Client: What surface of the target does this binder cover?

Consultant: Mostly loops, plus a short stretch of strand, on a TIGR02450 family Trp-rich protein from Synechococcales. The binder is a helical minibinder of 81 residues. All structures and outcomes here come from prediction, and none is measured.

Client: The target sequence is: MAWRPARAWTSQRPVAGYRHFELITQGGRGPLRWVELAAVLAPSHRERVLWRELKDPTRWSSGWQSIPESDEDSSTQ

The starting binder is: SQKEALRELAILLEFLKYLISVIKKSGKKSNRKTLALFERFEKEMERHLKLRASPEAVERLMRKVRRDMTKFYRRYFARYQ

Here is the predicted structure of the unmutated complex.
């Protein structure tokens, strides 16, 4: 039960033209736990993302990655 | 503050190193000038961290670096699928 969000993230689709983010804060409780991510190249641009969404590999990858892995998009069990 | 500026510089430097690796992996000749520029930025940023440059100098360098990184980034990463 000790999952914690990484500090660096890549979105699988551009968000306002950015894919690469840094975690700057977090909050919430239970299923509503969230992080606030700032675009590395434009730190004033912030996205609030639920922990559940971060755990979805079709939406987010931990770390900075070149192309959101198309293999991850395929999702194998 | 100096601590905040140096922290931001360190994060931007790590992202710059990531972009350099992307450019090297691609092997495209069209990126030669950008790679040389980014490698010069990398050395300058590392020097600023090592010498704990003033907040003003750090912020000035980051603005320059972000401007050029954003130009490359938009061409490479901003496409919609």
């Amino acid at each position: 039960m000790a999952w914690r969000p990484a500090r660096a993230w890549t979105s699988q689709r551009p968000v306002a033209g950015y894919r690469h983010f840094e975690l700057i804060t977090q909050g919430g409780r239970g299923p509503l736990r969230w992080v606030e991510l700032a675009a590395v190249l434009a730190p004033s641009h912030r996205e609030r993302v639920l922990w559940r969404e971060l755990k979805d590999p079709t939406r987010w990858s931990s770390g900075w990655q070149s192309i959101p892995e198309s293999d991850e998009d395929s999702s194998t069990q | 503050s100096q601590k905040e500026a140096l922290r931001e510089l360190a994060i931007l430097l790590e992202f710059l190193k990531y972009l350099i690796s992307v450019i090297k992996k691609s092997g495209k000749k069209s990126n030669r000038k950008t790679l040389a520029l980014f490698e010069r930025f990398e050395k300058e940023m590392e020097r600023h961290l090592k010498l704990r440059a003033s907040p003003e100098a750090v912020e000035r360098l980051m603005r320059k670096v972000r401007r050029d990184m954003t130009k490359f980034y938009r061409r490479y990463f901003a496409r919609y699928q």

Each mutant is compared with the incumbent, the best design so far. How does p.Leu12Arg with p.Tyr73Met fare?

Consultant: Binder Leu12, in helix 1, grazes target Val40 and Leu41. Binder Tyr73, in helix 3, rests against target Tyr18, His20 and Leu41, hydrogen bonding to the His20 side chain and the backbone of Arg19 and His20. The calculation strongly disfavors the pair. No reliable pose emerges, and the blame cannot be divided between the mutations.

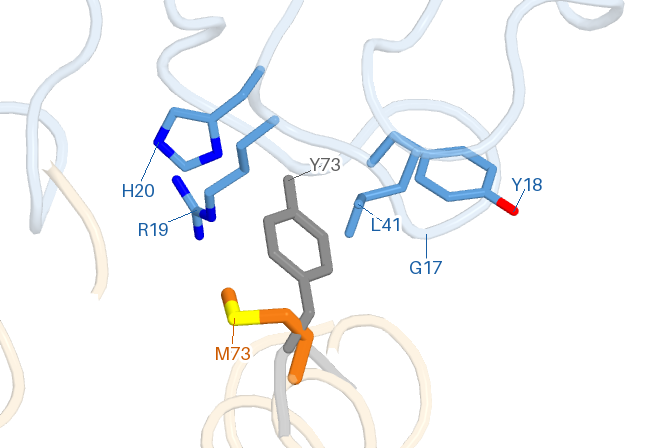
The p.Tyr73Met mutation overlaid on the incumbent pose, with the old side chain gray, the new one orange and target residues, including His20 and Leu41, blue. Only one of the repeated predictions is pictured each time, with dashes for its possible hydrogen bonds; the description keeps to bonds found in a majority of the models.

Client: What about p.Tyr73Asp alone?

Consultant: This replaces the same hydrogen-bonded ring beside target His20, and it is disfavored. Aspartate touches only target Leu41, probably being too short to reach the tyrosine's other partners.

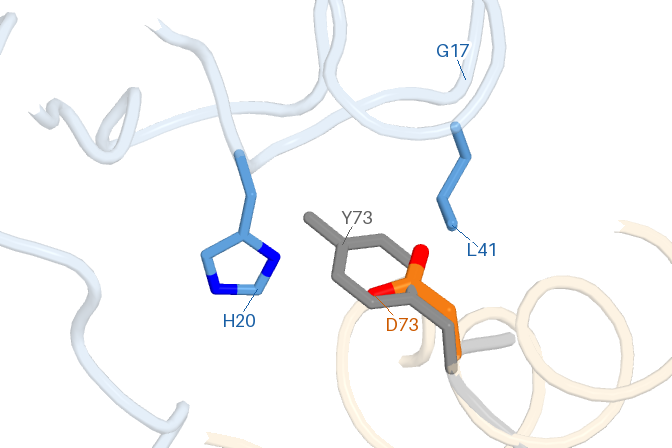
The p.Tyr73Asp mutation near target Gly17, His20 and Leu41.

Client: And a longer side chain, with p.Tyr73Arg?

Consultant: Again the tyrosine spanning target Tyr18, His20 and Leu41 goes. The calculation disfavors the mutant. The binder shifts and arginine keeps only Leu41, suggesting that length cannot substitute for the ring and its hydroxyl.

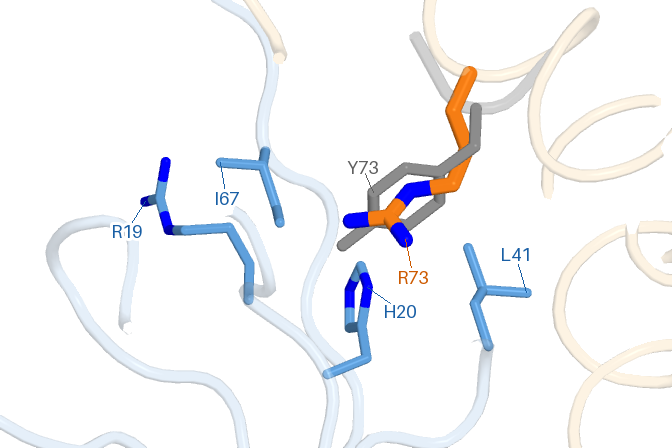
The p.Tyr73Arg mutation with target Arg19, His20, Leu41 and Ile67.

Client: What happens with p.Met69Arg and p.Ala78Ser?

Consultant: Both sit in binder helix 3, where Met69 leans on target Leu41 and Ala78 has no lasting contact. This mutant is heavily disfavored and cannot be placed with confidence. A charge against leucine is a plausible cause, though neither mutation is tested alone.

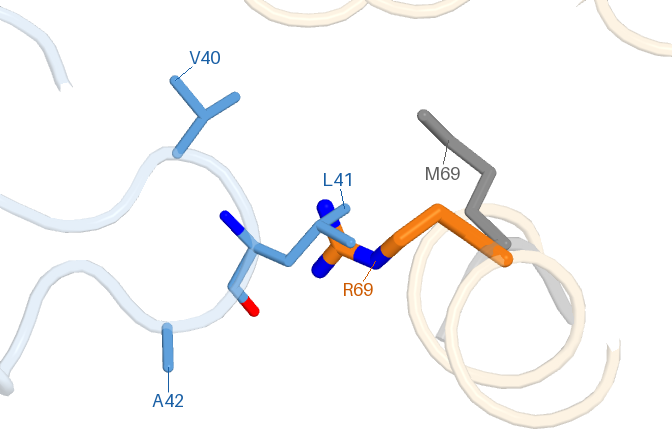
The p.Met69Arg mutation overlaid on the incumbent pose, near target Val40, Leu41 and Ala42.

Client: How does p.Gln81Tyr compare?

Consultant: Gln81 ends the binder chain and makes no consistent contact with the target. The calculation is essentially indifferent, so the incumbent stays. Tyrosine finds no steady partner either, which likely explains the tie.

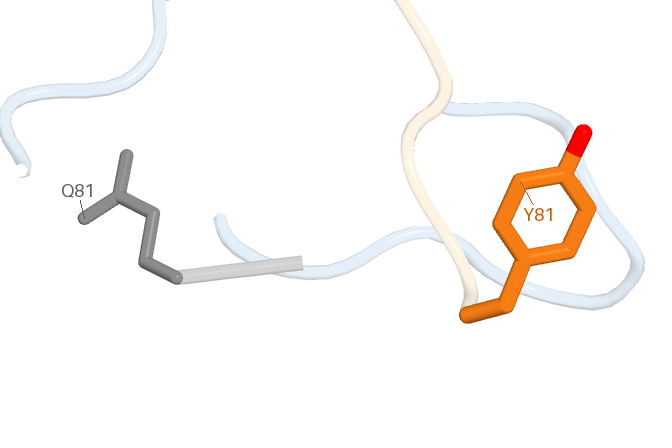
The p.Gln81Tyr mutation, with no target residue near enough to draw.

Client: What does p.Val22Thr do?

Consultant: Binder Val22, in helix 1, just brushes target Ser66. The mutant is neither favored nor disfavored to any clear degree, and is not kept. Threonine is similar in shape and makes the same glancing contact, so its hydroxyl seems to add nothing.

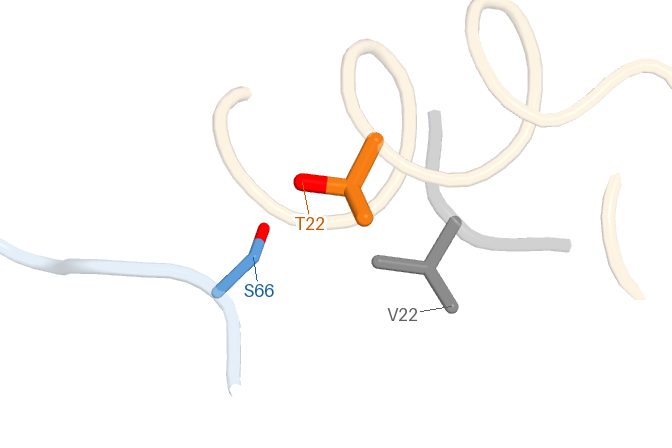
The p.Val22Thr mutation beside target Ser66.

Client: And a charge reversal, p.Arg66Glu?

Consultant: Binder Arg66, in helix 3, lies against target Pro43. This single mutation is strongly disfavored by the calculation. No dependable pose remains. Arginine's long side chain may cover the proline better, or its charge may matter, but that contact alone hardly explains so large an effect.

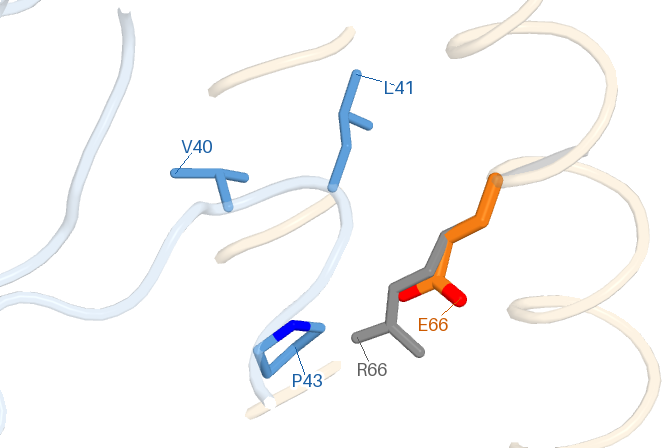
The p.Arg66Glu mutation overlaid on the incumbent pose, near target Val40, Leu41 and Pro43.

Client: Suppose p.Arg66Glu comes with p.Tyr73Phe?

Consultant: That alters the binder's contact with target Pro43 and removes its hydroxyl near target Arg19 and His20. The pair is heavily disfavored, with no trustworthy placement. Since p.Arg66Glu does that by itself, this says little about phenylalanine.

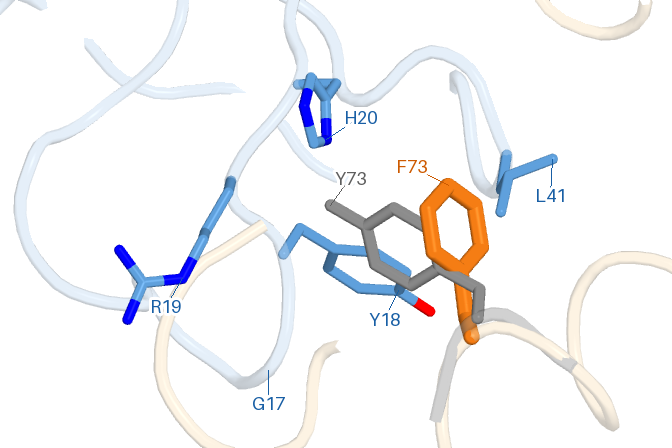
The p.Tyr73Phe mutation overlaid on the incumbent pose, near target Arg19, His20 and Leu41.

Client: What about p.Phe77Arg?

Consultant: Binder Phe77, in helix 3, contacts target Arg19, His20 and Ser66, and its backbone hydrogen bonds to Arg19. The calculation disfavors the swap. Arginine instead touches target Gly17 and bonds to its backbone, apparently a poor trade for nonpolar packing. A positive charge near Arg19 may also cost something.

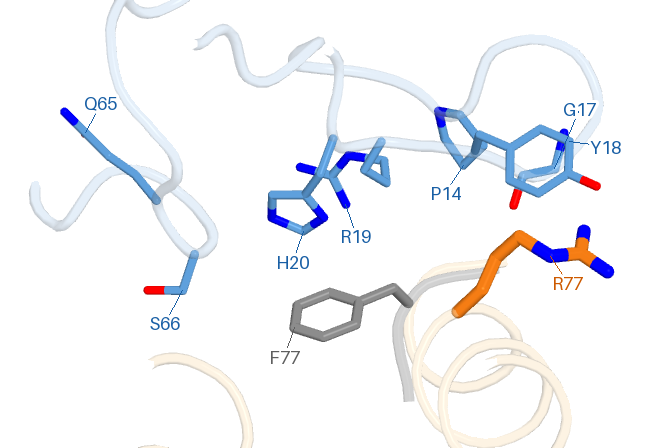
The p.Phe77Arg mutation with target Gly17, Arg19, His20 and Ser66.

Client: How does p.Tyr73Ala come out?

Consultant: It trims the side chain that meets target Tyr18, His20 and Leu41 to a methyl group, and it is disfavored. Alanine holds no steady contact, and the pose moves. Binder Lys28 gains a salt bridge to target Glu69, binder Tyr76 a backbone hydrogen bond to target Ser70, and binder Tyr80 a contact with target Arg19, but these evidently do not compensate.

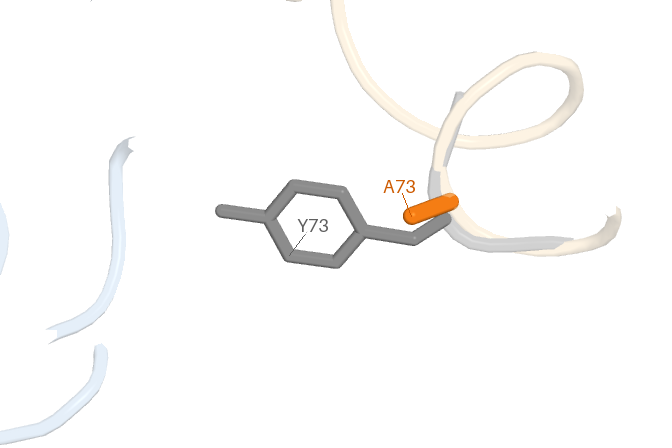
The p.Tyr73Ala mutation, with no target residue close enough to show.

Client: And p.Tyr18Ser?

Consultant: The binder's own Tyr18, in helix 1, sits against target Trp64 and Gln65 and hydrogen bonds to the backbone of Gln65 and Ser66. Serine is disfavored by the calculation. It loses those contacts, although binder Val22 now settles against target Ser66. A small polar residue probably leaves this loop poorly covered.

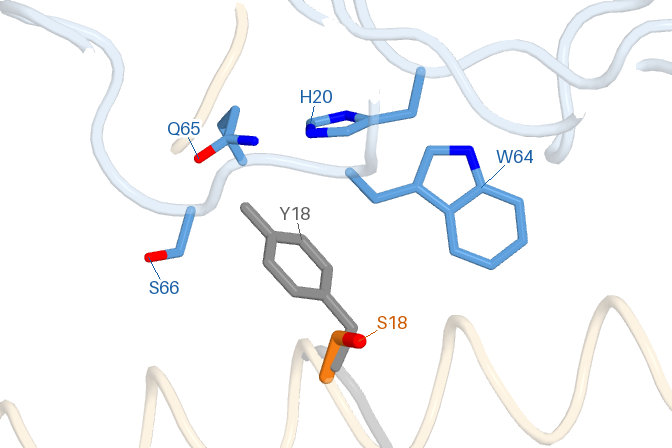
The p.Tyr18Ser mutation with target His20, Trp64, Gln65 and Ser66.

Client: What of p.Arg66Gly with p.Met69Tyr?

Consultant: These neighbors on binder helix 3 touch target Pro43 and Leu41, respectively. The mutant is disfavored by a wide margin, and its pose is uncertain. Glycine may loosen the helix and tyrosine may crowd the leucine, but their effects cannot be separated.

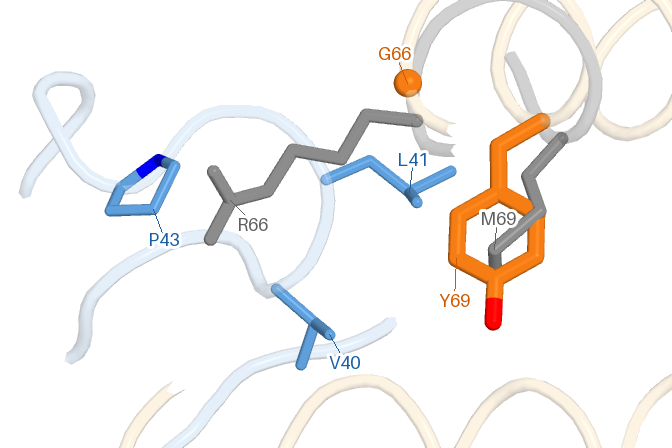
The p.Arg66Gly and p.Met69Tyr mutations overlaid on the incumbent pose, near target Leu41 and Pro43.

Client: What if p.Tyr18Ser is paired with p.Gln81Ile?

Consultant: The first replaces the binder's ring against target Trp64 and Gln65, and the second changes a terminal residue with no steady partner. The pair is disfavored, and no pose can be trusted. Serine alone is also disfavored, so the missing ring is the likelier cause.

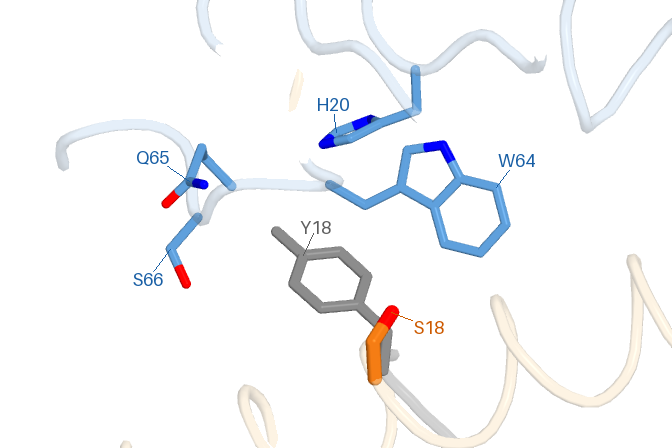
The p.Tyr18Ser mutation in this double mutant, near target His20, Trp64, Gln65 and Ser66.

Client: How about p.Glu14Val with p.Arg66Phe?

Consultant: Binder Glu14, in helix 1, lies on target Trp64, while binder Arg66 meets target Pro43. The calculation strongly disfavors the combination and gives no convincing complex. Adding hydrophobic side chains is apparently not enough, even beside nonpolar partners, though either mutation could be responsible.

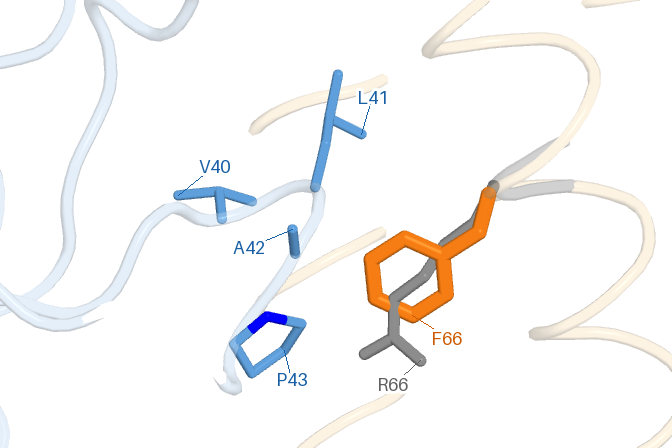
The p.Arg66Phe mutation overlaid on the incumbent pose, near target Val40, Leu41, Ala42 and Pro43.

Client: And two serines, p.Ile11Ser and p.Arg66Ser?

Consultant: Binder Ile11, in helix 1, rests on target Glu22 in the strand, and binder Arg66 on target Pro43. This mutant is heavily disfavored, with no reliable placement. Short polar side chains may give up packing at both sites, but the share of each is unknown.

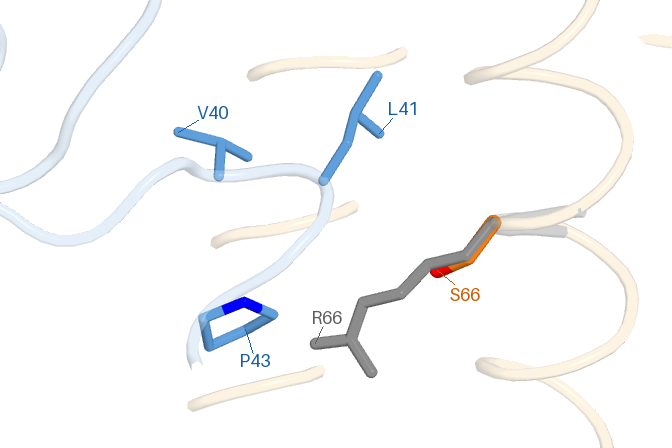
The p.Arg66Ser mutation overlaid on the incumbent pose, near target Val40, Leu41 and Pro43.

Client: How does p.Ile11Val with p.Phe77Met fare?

Consultant: Binder Ile11 touches target Glu22, and binder Phe77 lies against target Arg19, His20 and Ser66. The calculation favors this mutant, which becomes the incumbent with both mutations carried forward. Valine keeps Glu22 and also meets target Trp64, while methionine retains only Arg19, without the backbone hydrogen bond. A smaller residue and a more flexible one may let the helices seat better, but the contacts do not clearly explain the gain, and neither mutation can take sole credit.

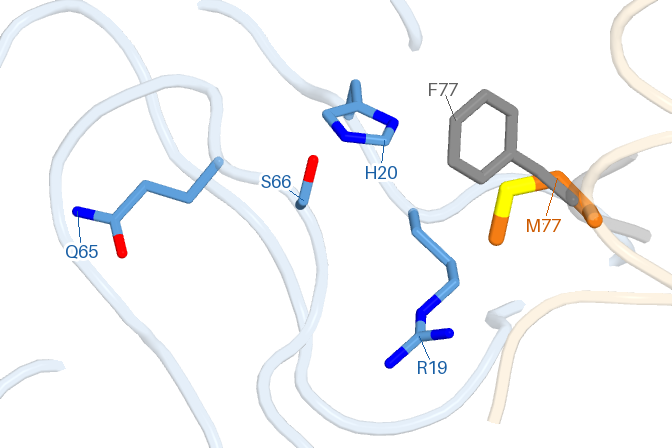
The p.Phe77Met mutation with target Arg19, His20, Gln65 and Ser66.

Client: On that incumbent, what do p.Glu14Asp and p.Phe15His do?

Consultant: Both are in binder helix 1, where Glu14 touches target Trp64 and Phe15 nestles among target His20, Val40, Leu41 and Trp64. The pair is strongly disfavored by the calculation, leaving no credible pose. Histidine may be too polar for that largely hydrophobic patch, though the shorter aspartate could also contribute.

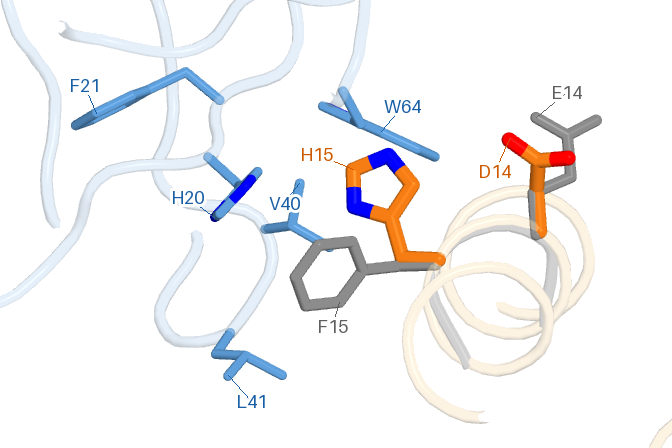
The p.Phe15His and p.Glu14Asp mutations overlaid on the incumbent pose, near target His20, Val40, Leu41 and Trp64.

Client: What about p.Tyr18Phe?

Consultant: Binder Tyr18 lies against target Trp64 and Gln65, and this removes the hydroxyl that bonds to the backbone of target Gln65 and Ser66. The mutant is strongly favored and becomes the incumbent. Phenylalanine loses those hydrogen bonds but packs against target His20 and Ser66 as well as Trp64 and Gln65. Given the serine result, the ring seems to be what matters, and without the hydroxyl it may settle more snugly.

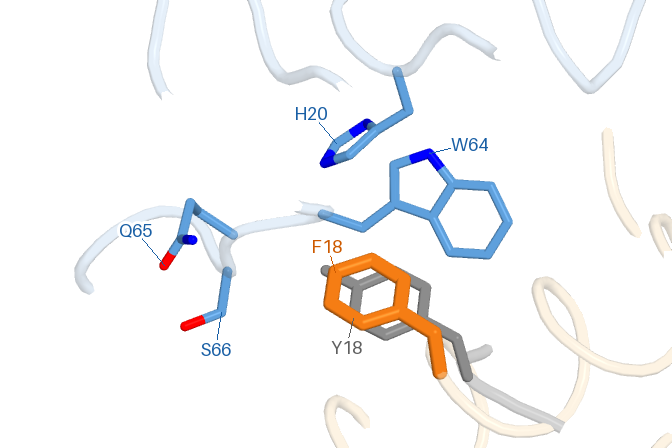
The p.Tyr18Phe mutation with target His20, Trp64, Gln65 and Ser66.

Client: Which design ranks best overall?

Consultant: The one carrying p.Ile11Val, p.Tyr18Phe and p.Phe77Met. The calculation favors it over the start by a wide margin, and its interface is predicted with confidence.

Its sequence is: SQKEALRELAVLLEFLKFLISVIKKSGKKSNRKTLALFERFEKEMERHLKLRASPEAVERLMRKVRRDMTKFYRRYMARYQ

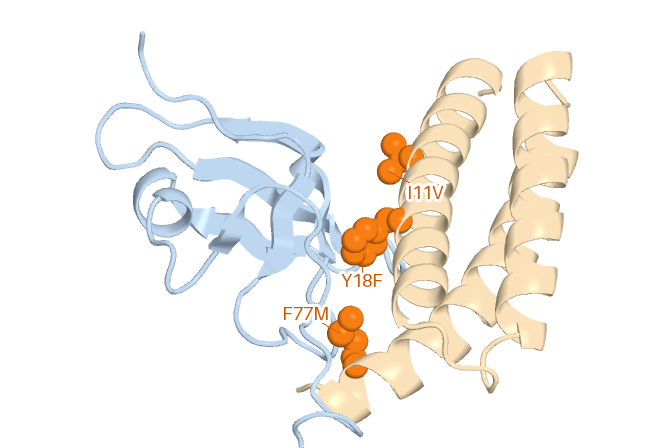
The whole final complex, with the target pale blue, the binder pale orange and the side chains that differ from the start as orange spheres.

Client: So what does this target want from a binder?

Consultant: The predictions favor an aromatic core around target His20. Binder Phe15 covers target Val40, Leu41 and Trp64, binder Phe18 lies along the target loop from Trp64 to Ser66, and binder Tyr73 supplies both packing and hydrogen bonds. Around them, the favored design has moderate nonpolar side chains: binder Val11 on target Glu22, binder Met69 on target Leu41, and binder Met77 on target Arg19 and Ile67. It also keeps binder Glu14 on target Trp64 and binder Arg66 on target Pro43. Every mutant lacking that arginine is strongly disfavored, though only glutamate is tested alone.

At the edges, binder Arg7 and Lys28 form modelled salt bridges with target Glu22 and Glu69, respectively, although the former also sits near the like charge of target Arg7. Binder Tyr76 and Tyr80 cover target Ile67. No mutant probes these binder positions.

The predictions argue against shrinking binder position 18 to serine, putting a small or charged residue at 73, placing arginine at 77, or reversing the charge at 66. More polar residues at 11, 15 and 69 also look risky, though that evidence comes only from double mutants.